# Single-residue replacements in a nanobody against ribosomal protein bL25

The target was large ribosomal subunit protein bL25 from Chloroflexota.

Target sequence: MDTLELKAEVRQTGKGHAKNLRKQGLVPVVMYGQGTDADLLQIDARSLTRVMDEAGTHQLVALKVGRKRPVMALAREIQRDSITRQYLHVDFFKVKMDEKVTASVPLEMVGEAPAVADLGGVLTQGLDQLEIECLPNDLVSSIEVNIENLKEFNDSITVADLAVPEAITILSDPSSMVVKIEAPRKEEELEAAEGEIEAGAEPEVITEARDEEE

Starting nanobody (VHH) sequence: EVQVVESGGGLVQPGGSLRLSCAASGFISSSSRTFFAWYRQAPGNQHERVAIIGRLGTPAYPDSVKGRFTISRDNAKNTGYLQMNSLKSEDTAVYYCARIIIDLEELEQYNYWGQGTQVTVSS

The predicted pose of the binder on its target:
Amino acid sequence: MDTLELKAEVRQTGKGHAKNLRKQGLVPVVMYGQGTDADLLQIDARSLTRVMDEAGTHQLVALKVGRKRPVMALAREIQRDSITRQYLHVDFFKVKMDEKVTASVPLEMVGEAPAVADLGGVLTQGLDQLEIECLPNDLVSSIEVNIENLKEFNDSITVADLAVPEAITILSDPSSMVVKIEAPRKEEELEAAEGEIEAGAEPEVITEARDEEE
Amino acid sequence: EVQVVESGGGLVQPGGSLRLSCAASGFISSSSRTFFAWYRQAPGNQHERVAIIGRLGTPAYPDSVKGRFTISRDNAKNTGYLQMNSLKSEDTAVYYCARIIIDLEELEQYNYWGQGTQVTVSS
């Protein structure tokens, strides 16, 4: 795993407002963690954007603060402008490499579900990130979820079904749904309507039809 | 102003447990990042930070208390907690809560301290 690097400078309090800092192309950030009080830093906005777009809250970042040796950190809280998408603030948690950390890592669907490709099902994702605990060197950028075995409507994968490297402990609720294949609404409604209409039920509003299963 | 009040100290036997509370009050702007930290000081010693926790609940501890102390916070009540288990005589100290507030728009840091609560571990 390549280490992402950022240069940071310590910022003394009382030296102006964040709007002026951002106009200079700098973003205020906080670093806290073992061995230090919370520190106010500033980081170049372009460099921060490049690194944070990749790292999120799940990948280690090497913060070089001034002339000191880099420290390893995870982003814990990120604030972005909702319109411009610019990063407004980032909180970094300084880690010790021999202590376990928690992280939220993205779940990535891999492969193609036969229930979607062949049956016209709709993939519904319940969780897009997985809470994990591991040593910092054991962090992964994502957890792959193979959906190739989702062959029928209502097939699902829960957190309990996920496989992760042995060094990683899953903290998320094992019963939480990760993905599920649902019948297309038209297909589901048609199949229910066929049952009712075939039994002599009264007329109903008819949806455009596909089968709920194959 | 922000005010900080500790409670929960007392006398306990070795191996016992105590839970300290840190009630913070006062206005905190939405642009602030807030932390609770616990420090302790025994007579004749320099003070030592024994826990810190940020808003999203990621804690940090020194080796001297790791595994025995747990910091937590309740953001709705603006209160921090320190659960101290497996207490030893060397844990005897005055424990201080700090409320650390960093205003990310004003770029200011404010540290507010309580008056301290005594924890005594003796047989």
């Amino acid at each position: 795993m390549d280490t992402l690097e950022l240069k940071a400078e310590v910022r003394q309090t009382g030296k102006g407002h964040a709007k002026n800092l951002r106009k200079q192309g700098l973003v205020p950030v906080v670093m806290y963690g073992q061995g230090t009080d919370a520190d106010l830093l500033q980081i170049d906005a372009r460099s921060l954007t490049r690194v944070m777009d990749e790292a999120g809250t799940h990948q280690l970042v090497a913060l070089k603060v001034g002339r000191k040796r880099p420290v390893m950190a995870l982003a814990r809280e990120i604030q972005r402008d909702s319109i411009t998408r610019q990063y407004l603030h980032v909180d970094f948690f300084k880690v010790k490499m021999d202590e376990k950390v928690t992280a939220s890592v993205p779940l990535e669907m891999v492969g193609e579900a036969p229930a979607v490709a062949d049956l016209g099902g709709v993939l519904t994702q319940g969780l897009d990130q997985l809470e994990i605990e591991c040593l910092p060197n054991d962090l992964v950028s994502s957890i792959e979820v193979n959906i190739e075995n989702l062959k029928e409507f209502n097939d699902s994968i829960t957190v309990a079904d996920l496989a992760v490297p042995e060094a990683i402990t899953i903290l998320s609720d094992p019963s939480s749904m990760v993905v599920k294949i649902e019948a297309p609404r038209k297909e589901e409604e048609l199949e229910a309507a066929e049952g009712e209409i075939e039994a002599g039920a009264e007329p109903e509003v008819i949806t455009e039809a596909r089968d709920e299963e194959e | 102003e922000v005010q900080v009040v500790e409670s929960g100290g007392g006398l306990v036997q070795p191996g016992g447990s105590l839970r300290l509370s840190c009630a913070a009050s006062g206005f905190i702007s939405s642009s602030s990042r807030t932390f609770f930290a616990w420090y302790r000081q025994a007579p004749g010693n320099q003070h030592e930070r024994v826990a810190i926790i940020g808003r999203l609940g990621t804690p940090a501890y020194p080796d001297s208390v790791k595994g025995r102390f747990t910091i937590s916070r309740d953001n709705a009540k603006n209160t921090g907690y320190l659960q101290m288990n497996s207490l030893k005589s060397e844990d005897t100290a005055v424990y201080y809560c700090a409320r650390i507030i960093i205003d990310l728009e004003e770029l200011e840091q404010y540290n507010y301290w309580g008056q301290g609560t005594q924890v005594t571990v003796s047989s």

All structures and binding effects described here were predicted by computation, and none was measured in an experiment.

(1) In our computational screen, Gly54 to Asn in the binder's CDR2 (numbered sequentially along the chain) was predicted to leave binding about unchanged. The starting nanobody could not be placed reliably on the target, whereas in this design Asn54 lay against target Tyr32 and hydrogen-bonded to it. That contact brought no clear advantage, and the starting sequence remained the baseline.

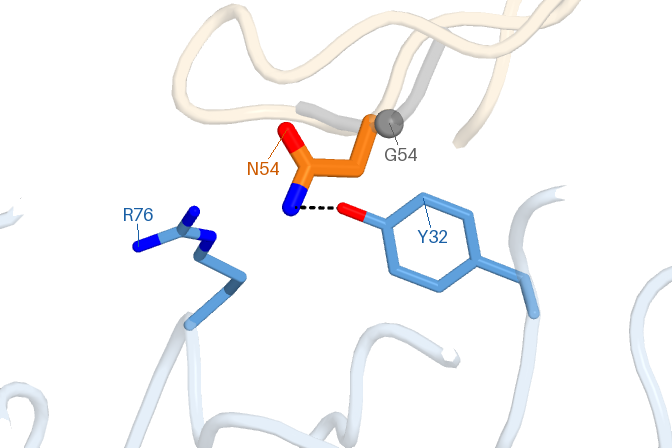
Binder Gly54 to Asn, with the old residue in gray, the new side chain in orange and target Tyr32 and Arg76 in blue. Only one of the repeated predictions is pictured each time, with dashes for its possible hydrogen bonds; only those that persist from model to model count as bonds in the text.

(2) For the Leu104 to Pro variant, in CDR3, the predicted affinity declined. Neither this design nor the baseline had a dependable binding geometry, so no particular contact could account for the loss. Proline restricts the backbone and removes an amide hydrogen, which may have suited the loop poorly.

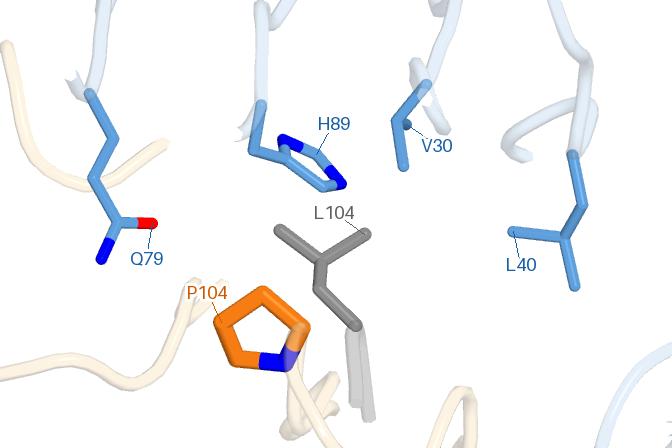
Binder Leu104 to Pro, with target Val30, Leu40, Gln79 and His89.

(3) The Leu56 to Arg variant, in CDR2, was expected to bind the target better. Where the baseline had no reliable placement, this design put Arg56 in marginal contact with target Arg76 and Glu77. Attraction to the acidic Glu77, or the removal of an exposed hydrophobic group, may have helped, but such faint contacts left the cause open. This design became the baseline.

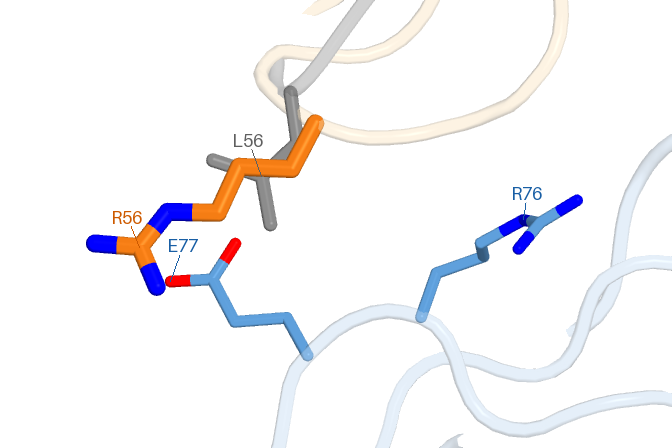
Binder Leu56 to Arg, with target Arg76 and Glu77.

(4) Here Ser31 to Asn, in CDR1, was examined. Modelled binding was greatly diminished by it. Binder Ser31 had made no persistent contact with the target, yet with asparagine the nanobody no longer had a well-defined position. The contacts did not explain this, although the small serine may have supported the shape of the loop.

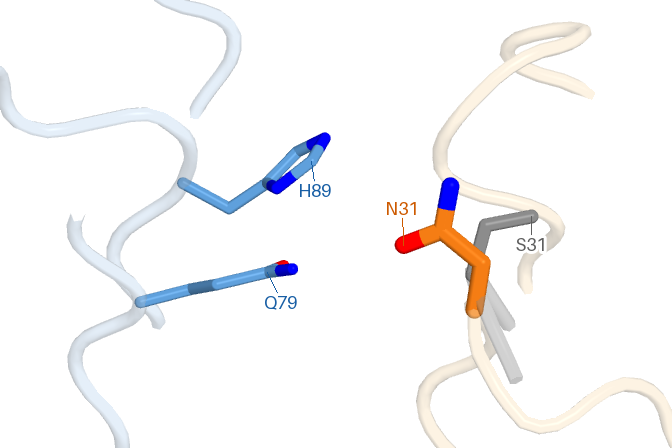
Binder Ser31 to Asn, with target Gln79 and His89.

(5) In the screen, Phe35 to Asn in CDR1 was predicted to weaken binding. The phenyl ring had rested against target Tyr32 and Ala38, and without it the complex could not be modelled with confidence. A short polar amide was probably a poor substitute for an aromatic ring on this largely nonpolar surface.

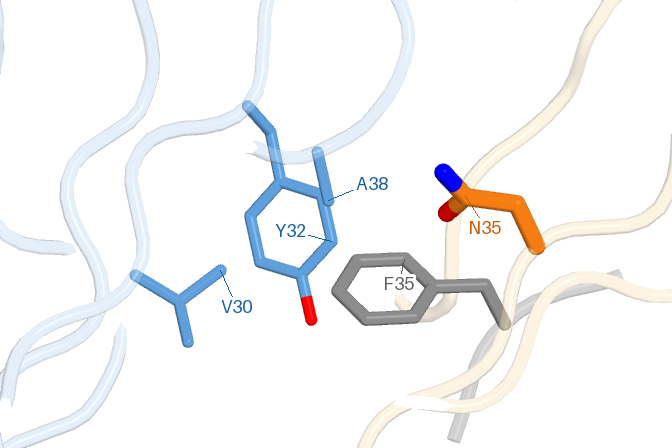
Binder Phe35 to Asn, with target Val30, Tyr32 and Ala38.

(6) For the Thr58 to Asp variant, in CDR2, the computed affinity improved. Threonine had packed only against target Phe93. Aspartate kept that contact and also met target Tyr32 and Arg76, forming a hydrogen bond with the former and a salt bridge with the latter. A carboxylate appeared well matched to a site offering both a hydroxyl donor and a positive charge. Asp58 joined Arg56 in the baseline.

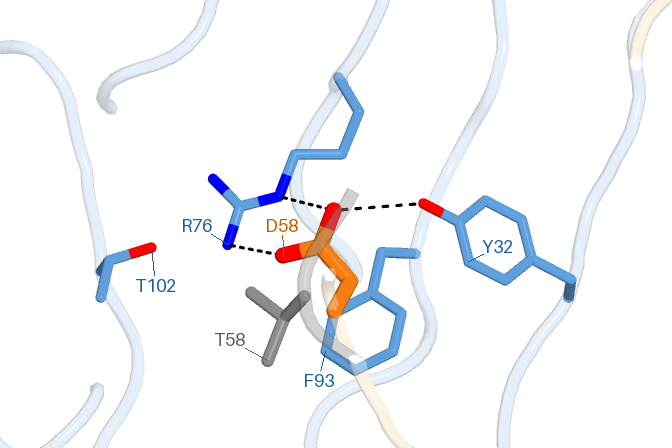
Binder Thr58 to Asp, with target Tyr32, Arg76, Phe93 and Thr102.

(7) The Asp58 to Val variant was expected to bind far worse. Valine still lay against target Arg76 and Phe93, but the salt bridge and both interactions with Tyr32 were gone. A new contact between binder framework Arg49 and target Thr36 did not compensate. Since threonine and valine both fared worse than aspartate, the polar interactions of the carboxylate probably mattered more than simply filling the space.

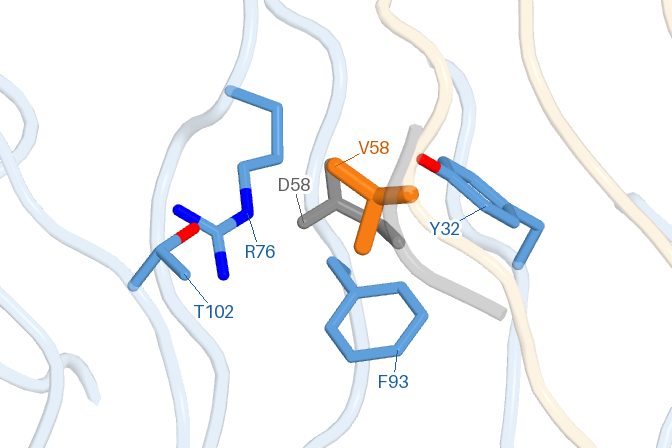
Binder Asp58 to Val, with target Tyr32, Arg76, Phe93 and Thr102.

(8) This design carried Phe35 to Gln in CDR1. Predicted binding was sharply diminished. In the baseline, phenylalanine covered target Val30, Tyr32 and Ala38, whereas glutamine only grazed Tyr32. Packing was also lost between binder Asp58, Ala60 and Lys66 and target Tyr32, Gly33 and Glu99, respectively, although binder Arg49 reached target Thr36. The losses with both amides suggested that the ring anchored the nonpolar patch and helped seat the surrounding interface.

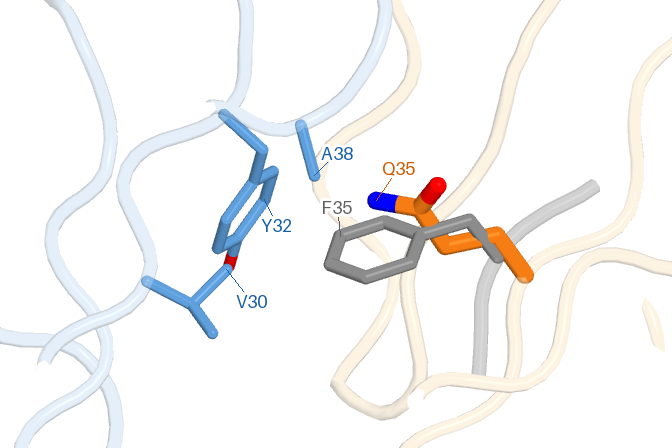
Binder Phe35 to Gln, with target Val30, Tyr32 and Ala38.

(9) Our screen predicted that Leu107 to Tyr, in CDR3, would weaken binding. Leucine had nestled among target Arg11, His17, Ala18, Leu21, Pro28 and Leu40. Tyrosine gave up His17 and Ala18, while its backbone hydrogen-bonded to target Arg11 and its side chain to the backbone of target Leu41. Binder Glu108 also gained a salt bridge with Arg11. The added polar bonds apparently did not make up for the fit of leucine in this mostly hydrophobic site.

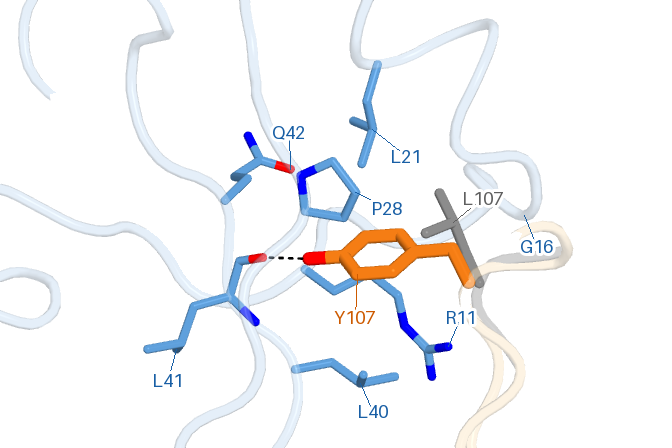
Binder Leu107 to Tyr, with target residues including Arg11, Leu21, Pro28, Leu40 and Leu41.

(10) For the Ile102 to Asn variant, in CDR3, the modelled affinity declined steeply. Isoleucine had sat against target Val30 and Ala38, but asparagine scarcely reached Val30, and binder Phe35 lost its own contact with Ala38. Ile102 and Phe35 thus seemed to form a joint hydrophobic surface, which a polar side chain of similar size could not maintain.

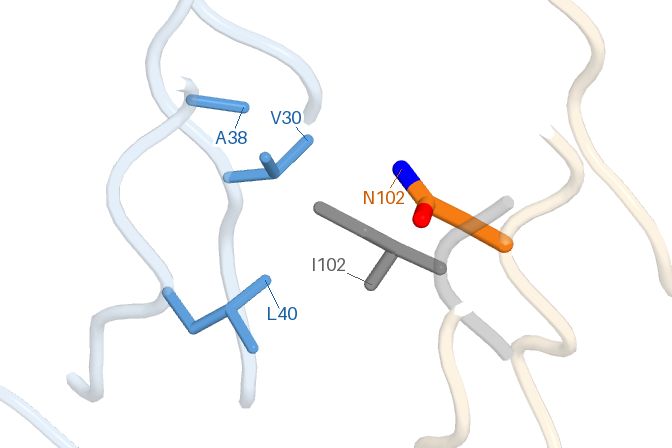
Binder Ile102 to Asn, with target Val30, Ala38 and Leu40.

(11) The Gly57 to Leu variant, in CDR2, was predicted to bind the target worse. Neither residue made lasting contact with the target, so the interface offered no direct explanation. Glycine allows backbone angles that are unfavorable for other residues, and the loop between binder Arg56 and Asp58 may have needed that freedom.

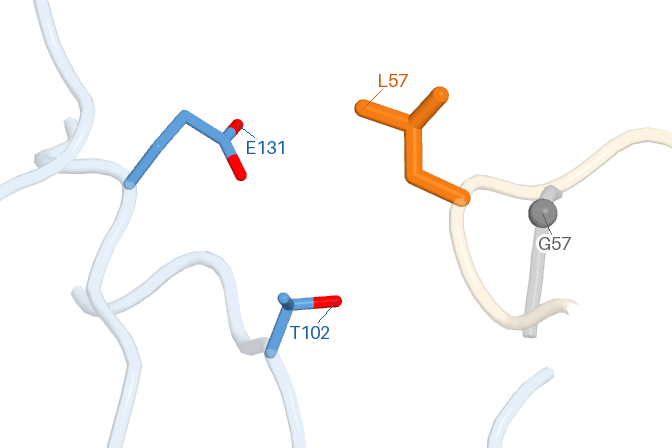
Binder Gly57 to Leu, with target Thr102 and Glu131.

(12) Here Glu105 to Tyr, in CDR3, was examined. Computed binding was diminished by it. Glutamate had formed a salt bridge with target Arg22 and a hydrogen bond to target His89. Tyrosine kept only the main-chain hydrogen bond with target Ala18, while binder Arg49 gained contact with target Thr36. The loss of negative charge near a basic helix, the bulk of the ring, or both may have been responsible.

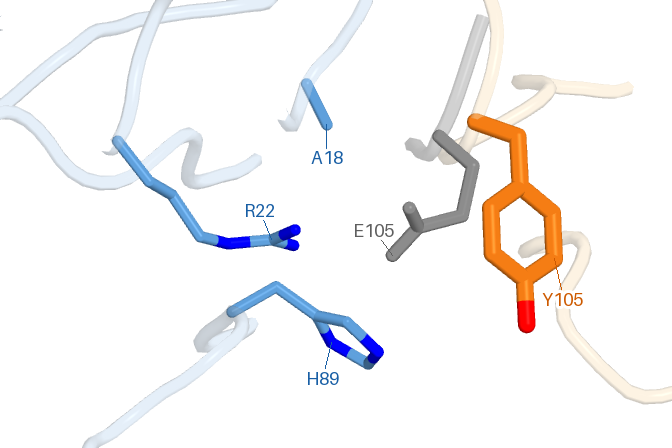
Binder Glu105 to Tyr, with target Ala18, Arg22 and His89.

(13) In the screen, Glu106 to Met in CDR3 was predicted to leave binding essentially unchanged. Glutamate had only brushed target Gly16 and His17, and methionine settled against His17. The similar results for a charged and a nonpolar residue suggested that this side chain contributed little. The baseline kept Glu106.

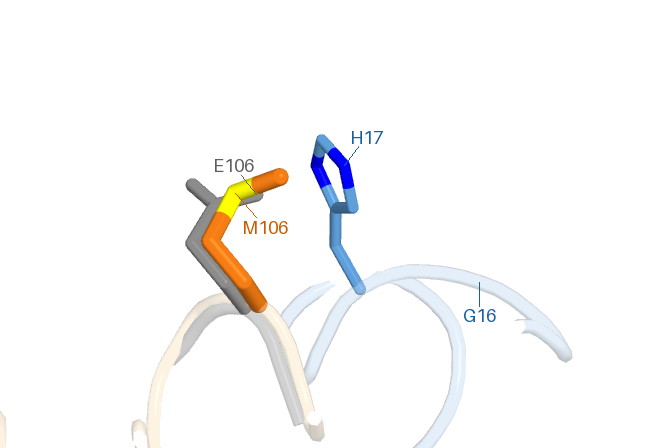
Binder Glu106 to Met, with target Gly16 and His17.

(14) For the Ala60 to Asp variant, in CDR2, the predicted affinity held steady. Alanine had touched target Gly33 and Gln34. Aspartate stayed against Gln34 and hydrogen-bonded to the target backbone at Gln34 and Gly35, and binder Arg49 gained contact with Gly35. However, binder Asp58 and Lys66 lost their packing against target Tyr32 and Glu99, respectively. The gains and losses may have cancelled, and the replacement was not carried forward.

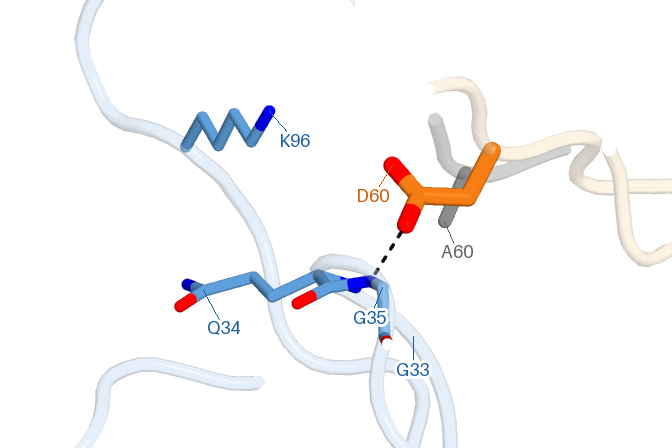
Binder Ala60 to Asp, with target Gly33, Gln34, Gly35 and Lys96.

(15) The Gly54 to Ala variant, in CDR2, was expected to bind better. Glycine had hardly reached target Tyr32, whereas alanine packed against it. The methyl group probably filled a small gap beside the ring and may also have steadied the backbone. Asparagine had reached the same tyrosine without benefit, but on the starting sequence, so the two replacements were not directly comparable. Ala54 was added to the baseline.

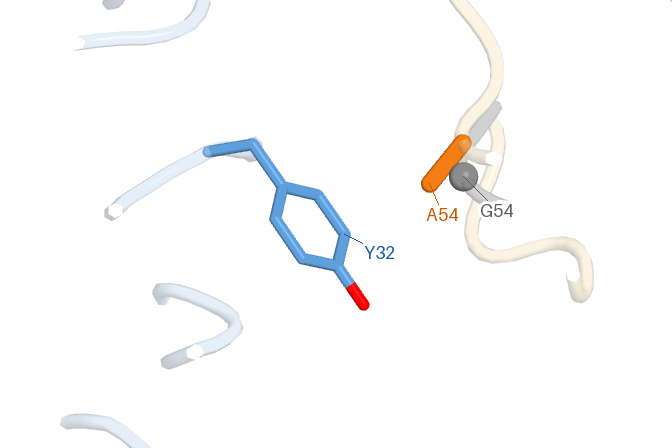
Binder Gly54 to Ala, with target Tyr32.

(16) This design carried Glu105 to Asp in CDR3. Modelled binding was largely unaffected. The shorter residue preserved the main-chain hydrogen bond with target Ala18 but lost a backbone hydrogen bond to target His17 and the salt bridge with target Arg22. That bridge therefore seemed dispensable, and the earlier loss with tyrosine more likely reflected its bulk or lack of charge. The baseline retained Glu105.

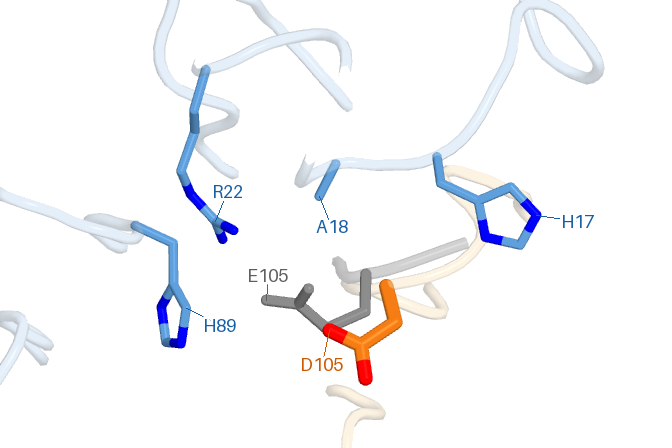
Binder Glu105 to Asp, with target His17, Ala18, Arg22 and His89.

(17) In our computational screen, Gln109 to Arg in CDR3 was predicted to strengthen binding. Glutamine had made only glancing contact with target Thr13 and Ala38, whereas arginine hydrogen-bonded to the Ala38 backbone. Its longer side chain probably brought a donor within reach of the carbonyl, securing the edge of the hydrophobic patch. The replacement was kept.

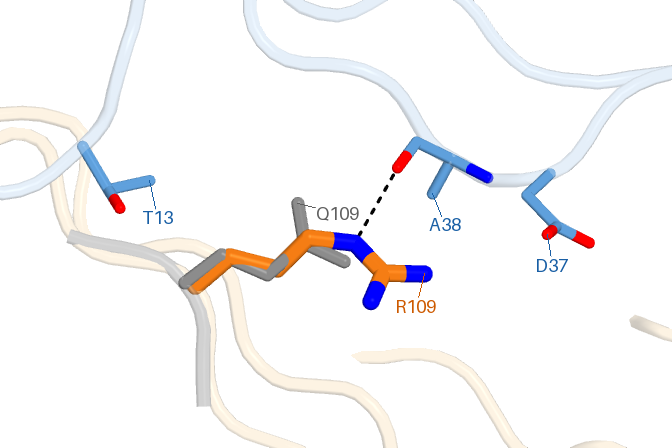
Binder Gln109 to Arg, with target Thr13, Asp37 and Ala38.

Design 17 was the best overall and combined Gly54 to Ala, Leu56 to Arg, Thr58 to Asp and Gln109 to Arg. It was predicted to bind far better than the starting nanobody, although its interface was modelled with only moderate confidence.

Final nanobody sequence: EVQVVESGGGLVQPGGSLRLSCAASGFISSSSRTFFAWYRQAPGNQHERVAIIARRGDPAYPDSVKGRFTISRDNAKNTGYLQMNSLKSEDTAVYYCARIIIDLEELERYNYWGQGTQVTVSS

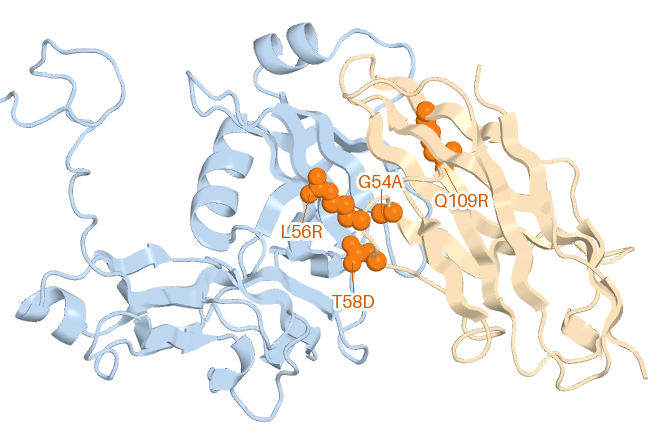
The final complex, with the target in pale blue, the binder in pale orange and the side chains that differ from the start as orange spheres.

Taken together, the predictions favored a binder that covered two nonpolar areas of bL25. Binder Phe35 and Ile102 shared the surface around target Val30 and Ala38, with Leu104 alongside and the small Ala54 against target Tyr32. Binder Leu107 occupied the second area, around target Ala18, Leu21 and Pro28, where leucine was preferred to tyrosine even though the latter made more hydrogen bonds.

Around these areas, the predictions favored a carboxylate at binder position 58, facing target Tyr32 and Arg76, and an acidic residue of either length at position 105. Arginine was preferred at binder position 109, where it reached the target backbone, and at 56, where its role remained unclear. The final model also showed salt bridges from binder Arg33, Arg49, Arg55 and Lys66 to acidic target residues, but these positions were never varied.

The predictions argued against polar amides at binder positions 35 and 102, valine at 58, tyrosine at 105 or 107, and proline at 104. They also favored keeping binder Ser31 and Gly57, although neither held a steady contact with the target. Methionine at binder position 106 and aspartate at 60 were tolerated, but their new contacts brought no predicted gain in binding.